Researcher: The target is a DUF3768 domain-containing protein from Hyphomicrobiales: MVGFRLPGESEMDKTARVRELNDAFRQTFTSGLIQLSARVNALPDADKAMVLDKVRTQDLFDRDYDPYGEHTFLLVEHDGAVYFARIQYYGADLRRWSDDPSDPIKTVRVLTVMHEEEY

The starting minibinder is: MSEKVKKLFKKFKEAAGPMLEKYKKEAEALQKRIDELEKEIEAAGGKSEALKKELDEVIALFRKYAFLYEAEQTSYEDHQADKAKKGEPPQ

Co-folded model of the target and the binder:
């Protein structure tokens, strides 16, 4: 981590904006890329659809596992197993981390869904 | 959210930390290699298929380590600088 930044009103506004972009992407699966792990891809279609629907509809986030309030990491349960979903922010070329996740022109979001054993 | 899920979250945050610096260093080194390959491809007039193939491979590896780094970043302790950045008291 290179230094830290003192908080200000623009930082809180950016966090809310990032969360809104993440929620919109997660809830619609549009404006970003979806990656499914090997075990999620191997699920029967009905189970895969249920897991993905639970990811899209999750609205419970807790400071203990979402400490920044950006809604980048969540778990869902399906048929006795837990699946993880994580959003990552890449630059437009997918070759580097995004410089500004609050700017959708500069950022490609990637949502990865995986089985608990693949995490 | 079930207590099983809450305990699993806590377990992941408790385990995070030891690999954080390793994954970050790997991702950063791969980022540097990507930058170098981009320059080499430009110097070759965009024509080297061998360099383009290597670039694709390094990008894939960068994304793997970037994912591993971000997955390791679930511990609350790894974000102490963010609390100081916000000026809020610790809790």
């Amino acid at each position: 981590m290179v230094g830290f930044r003192l908080p200000g009103e623009s930082e809180m506004d950016k966090t809310a904006r990032v969360r809104e972009l993440n929620d919109a992407f997660r809830q619609t699966f549009t404006s970003g890329l979806i990656q499914l792990s090997a075990r999620v891809n191997a699920l029967p279609d009905a189970d895969k659809a249920m897991v993905l629907d639970k990811v899209r509809t999750q609205d419970l986030f807790d400071r203990d596992y979402d400490p920044y309030g950006e809604h980048t990491f969540l778990l869902v349960e399906h048929d006795g197993a837990v699946y993880f979903a994580r959003i990552q922010y890449y630059g437009a070329d997918l070759r580097r981390w995004s410089d500004d996740p609050s700017d959708p022109i500069k950022t490609v979001r990637v949502l990865t869904v995986m089985h608990e054993e693949e995490y | 959210m079930s207590e099983k899920v809450k305990k699993l979250f806590k377990k992941f945050k408790e385990a995070a930390g030891p690999m954080l610096e390793k994954y970050k260093k790997e991702a950063e080194a791969l980022q540097k290699r990507i930058d170098e390959l981009e320059k080499e491809i430009e110097a070759a007039g965009g024509k080297s298929e061998a360099l383009k193939k290597e670039l694709d491979e390094v990008i894939a590896l960068f994304r793997k380590y970037a994912f591993l780094y971000e997955a390791e970043q679930t511990s609350y302790e790894d974000h102490q600088a963010d609390k100081a950045k916000k000026g809020e008291p610790p809790q």

All structures and binding effects here are predicted by computation rather than measured.

What do the binder edits K24→Y and E88→A do?

Modeller: The modelled interface deteriorates. Neither K24 in helix 2 nor E88 in a loop has a steady partner on the target, and the mutant cannot be placed reliably, so contacts don't explain the decline.

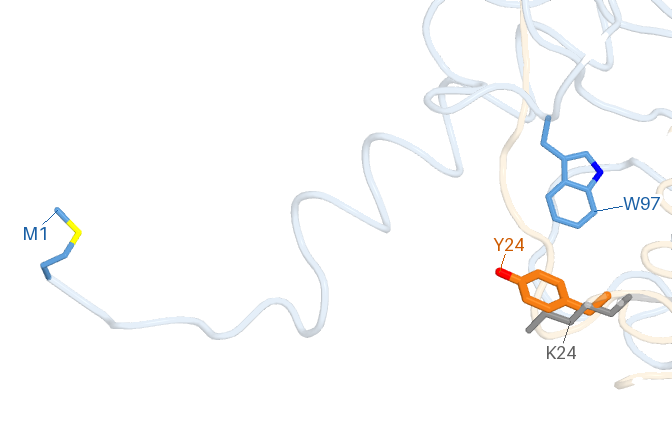
K24→Y with target M1 and W97, showing the old side chain in gray, the new in orange and target residues in blue. Dashes in these pictures mark polar contacts in a single prediction; the text goes by what most predictions agree on, which may be fewer bonds.

Researcher: What about K6→E with K85→L?

Modeller: Predicted affinity falls. Binder K6 in helix 1 only grazes target Y65, and K85 in helix 3 has no lasting contact. The mutant's placement is too uncertain to suggest a cause. The start remains the best design so far.

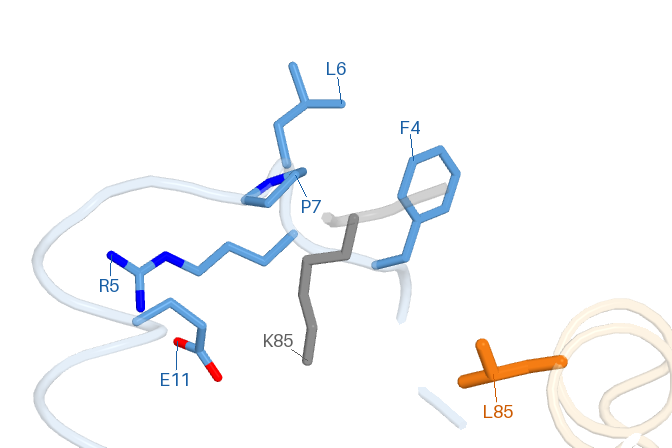
K85→L, overlaid on the earlier design's pose, with target F4, R5, L6, P7 and E11.

Researcher: And L8→V with A71→M?

Modeller: Predicted affinity rises sharply. In helix 3, A71 touches only target Y119, whereas methionine also reaches F73, F84 and R86. In helix 1, V8 keeps target L75 and V82 while trading F84 for E116, which also gains a salt bridge with binder K11. The long, flexible methionine plausibly fills space among the aromatic rings, though neither edit can be credited alone. Both carry forward.

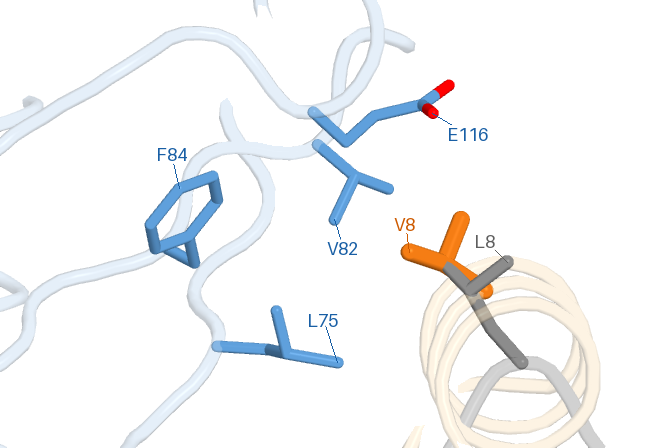
L8→V with target L75, V82, F84 and E116.

Researcher: What does adding S75→F do?

Modeller: The modelled interface improves. The serine has no regular partner, but phenylalanine, one helical turn from binder M71, lies against target F73, F84 and Y119. It probably buries more of that aromatic patch. Binder L68 and E72 also gain contacts with target Y119. This becomes the best design so far.

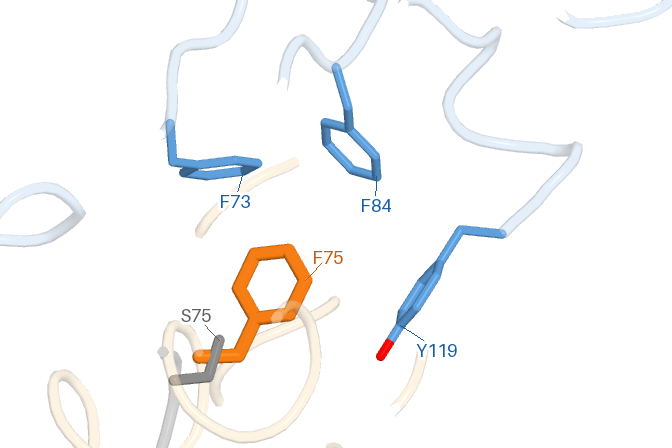
S75→F with target F73, F84 and Y119.

Researcher: How does D35→N in helix 2 fare?

Modeller: Predicted affinity is about the same. A salt bridge to target R96 becomes a hydrogen bond, suggesting that a neutral polar partner is enough here. D35 stays.

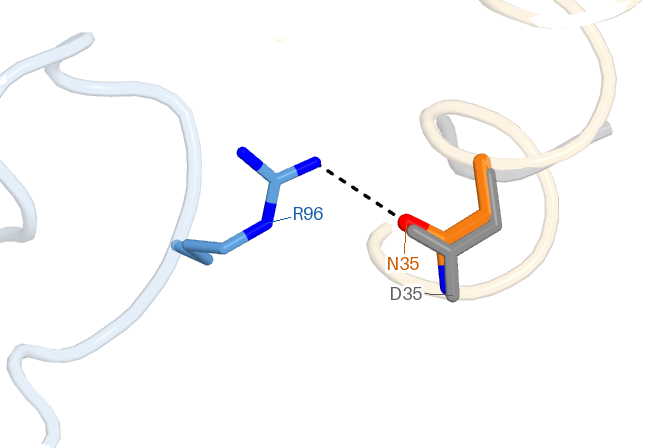
D35→N with target R96.

Researcher: And E72→H in helix 3?

Modeller: Predicted affinity decreases steeply, so E72 stays. Glutamate hydrogen-bonds to target Y119, including through the backbone. Histidine still touches and hydrogen-bonds to that tyrosine, but the backbone bond disappears, as does the one between binder E70 and target R86. This stretch of helix may sit less well against the target.

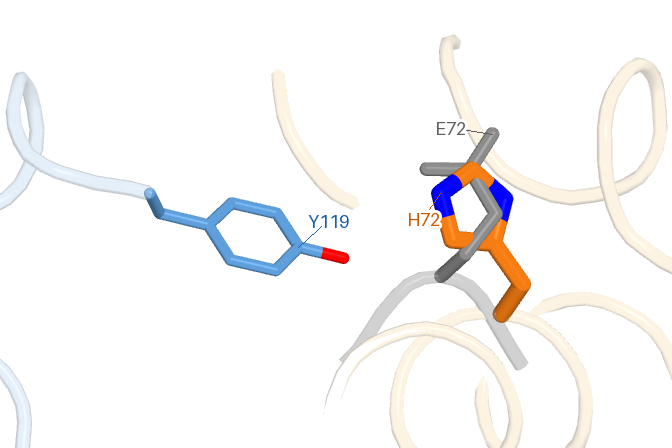
E72→H with target Y119.

Researcher: What happens with F12→Q in helix 1?

Modeller: The modelled interface holds roughly steady. Glutamine keeps the ring's contacts with target F84 and Y119. Target E116 loses both this neighbour and its salt bridge to binder K11, apparently at little cost. The edit is not kept.

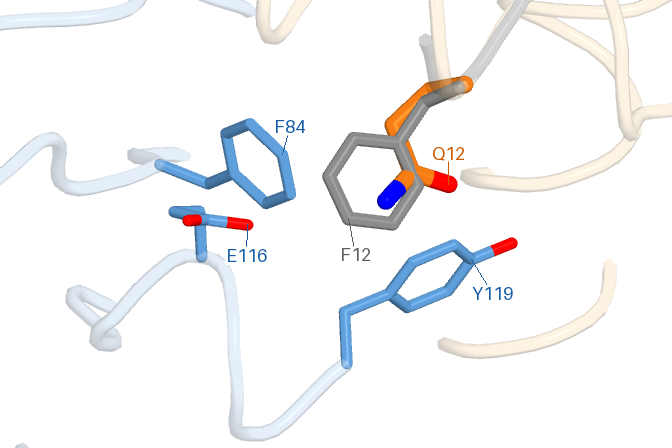
F12→Q with target F84, E116 and Y119.

Researcher: And K4→L, near the start of that helix?

Modeller: Predicted affinity hardly moves. Both side chains rest against target E77 and V82, and a hydrogen bond to the backbone of target G80 gives way to simple packing. The charge seems dispensable, but K4 remains.

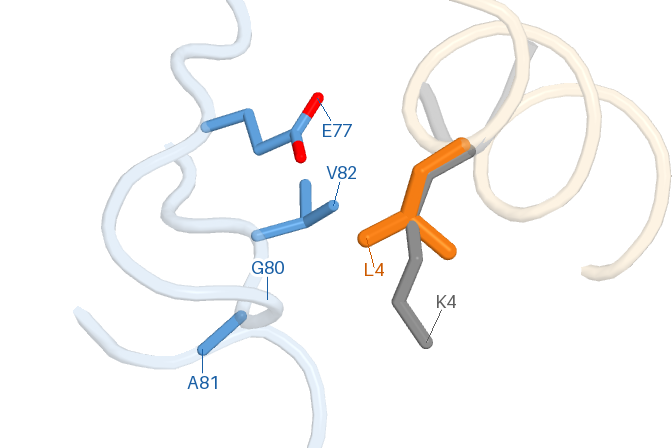
K4→L with target E77, G80, A81 and V82.

Researcher: What about V8→R together with M71→V?

Modeller: The modelled interface deteriorates. R8 forms a salt bridge with target E116 but loses F84, while binder K11 loses its own bridge to E116. V71 keeps the target's aromatic patch but no longer reaches R86. Thinner hydrophobic packing may be responsible, though the edits' effects cannot be separated. Neither is kept.

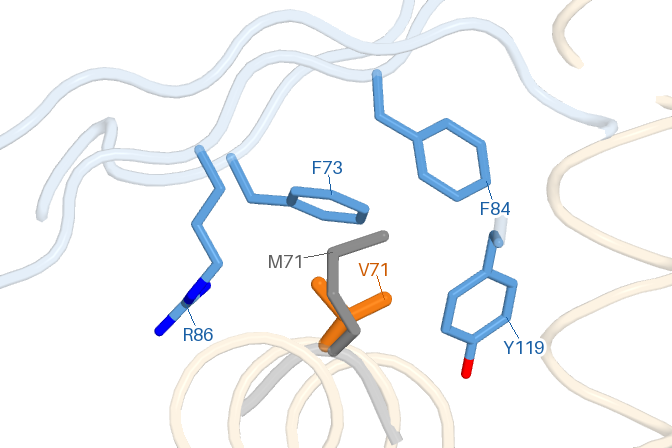
M71→V with target F73, F84, R86 and Y119.

Researcher: How does D78→A in helix 3 compare?

Modeller: Predicted affinity increases. The aspartate sits against target D64, bringing two negative charges together, whereas alanine only brushes it. Relief of that repulsion probably outweighs the lost hydrogen bond between binder E77 and target Y68. This mutant is now the best design so far.

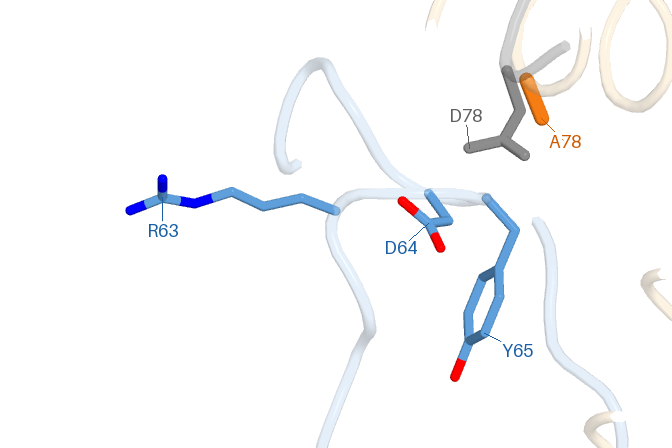
D78→A with target R63, D64 and Y65.

Researcher: And V8→N with E72→I?

Modeller: Predicted affinity falls a long way, and both edits are dropped. N8 gives up valine's contacts with target V82, F84 and E116, merely skimming E117. I72 loses the hydrogen bonds to target Y119. Helix 1 also appears to shift, as binder S2 and K4 leave target E77. A polar group on a hydrophobic surface and a nonpolar replacement for a hydrogen-bonding residue could both contribute.

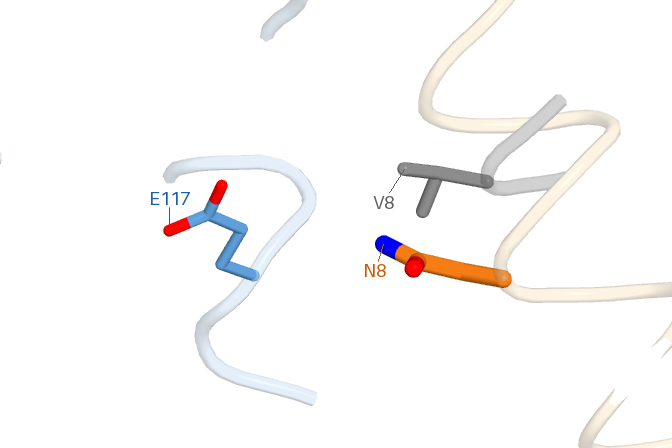
V8→N, with the old binder overlaid on the new pose, and target E117.

Researcher: What do I59→E and F67→Q do in helix 3?

Modeller: Predicted affinity decreases. E59 keeps isoleucine's contact with target R95 and adds a salt bridge. Q67 retains target Q88 and M114 but loses R86 and T112. Losing the broad ring may cost more than the charge pair returns, although neither edit is seen alone. I59 and F67 stay.

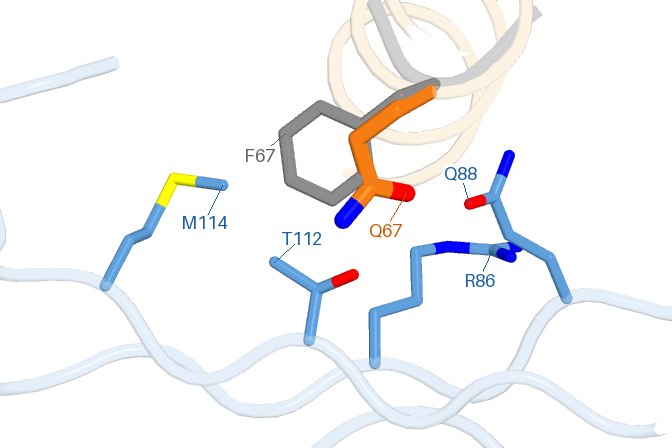
F67→Q with target R86, Q88, T112 and M114.

Researcher: And S2→R with R63→D?

Modeller: The modelled interface deteriorates severely. In the best design so far, S2 in the opening loop hydrogen-bonds to target E77, while R63 in helix 3 leans on target Y90 and bonds to the backbone of L94. Aspartate cannot donate a hydrogen bond as arginine does, which may matter, but the mutant has no dependable placement to inspect. Neither edit carries forward.

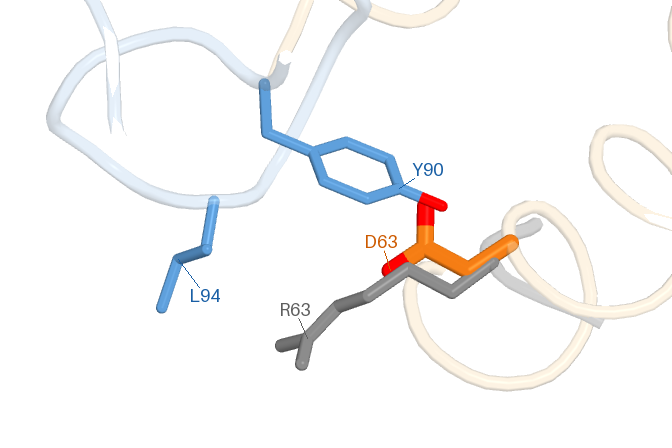
R63→D, overlaid on the earlier design's pose, with target Y90 and L94.

Researcher: What about F9→S in helix 1?

Modeller: Predicted affinity is essentially unchanged. The ring contacts target D64, Y65 and L75, while serine keeps only Y65 and hydrogen-bonds to it. Binder K13 and F75 also pick up that tyrosine, perhaps compensating. F9 is retained.

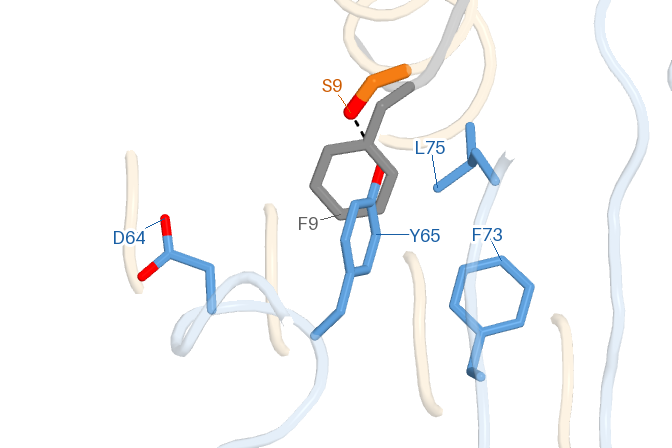
F9→S with target D64, Y65, F73 and L75.

Researcher: How does F12→L fare?

Modeller: There is little change in predicted affinity, and F12 stays. Like glutamine, leucine keeps target F84 and Y119 but loses E116, and binder K11's salt bridge goes too. This position apparently needs no aromatic ring.

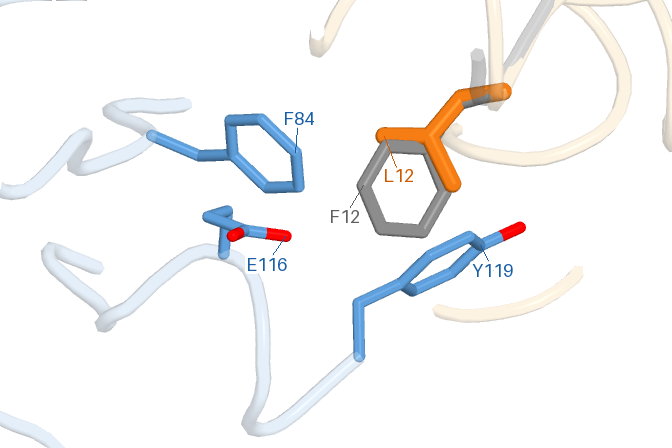
F12→L with target F84, E116 and Y119.

Researcher: And K4→H?

Modeller: The modelled interface is about as good as before. Histidine preserves lysine's contacts with target E77 and V82 and hydrogen-bonds to the backbone of G80, while binder V5 loses target V82. As with leucine, the position looks tolerant, and the edit is left out.

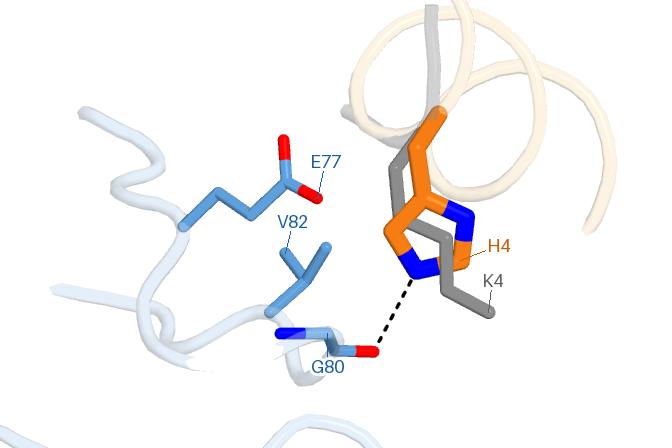
K4→H with target E77, G80 and V82.

Researcher: Which design is best overall?

Modeller: The one carrying L8→V, A71→M, S75→F and D78→A. Its interface is modelled with confidence, and its predicted affinity is far above the start's: MSEKVKKVFKKFKEAAGPMLEKYKKEAEALQKRIDELEKEIEAAGGKSEALKKELDEVIALFRKYAFLYEMEQTFYEAHQADKAKKGEPPQ

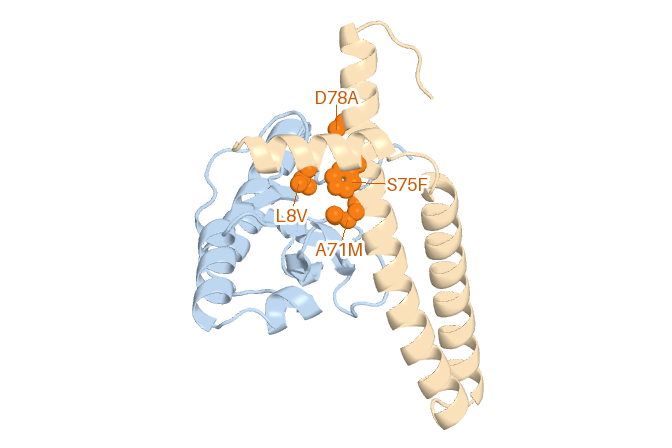
The final complex, with the target pale blue, the binder pale orange and side chains that differ from the start as orange spheres.

Researcher: What does this target want from a binder?

Modeller: The predictions favor large hydrophobic side chains at binder positions 71 and 75, covering target F73, F84 and Y119, with valine at 8 nearby. They also favor glutamate at 72, hydrogen-bonded to target Y119, and a small neutral residue at 78 beside target D64.

Binder F67, R63 and S2 look worth keeping, though that evidence comes from paired edits. Binder F62 and its neighbours cover the target loop from R95 to W97, but most of them are untested. Binder positions 4, 9, 12 and 35 tolerate the individual substitutions tried.

The predictions argue against an acidic side chain facing target D64, against histidine at binder position 72, and against combinations that make position 8 polar while shortening 71 or removing the hydrogen bonds at 72. An added salt bridge does not appear to make up for lost hydrophobic packing.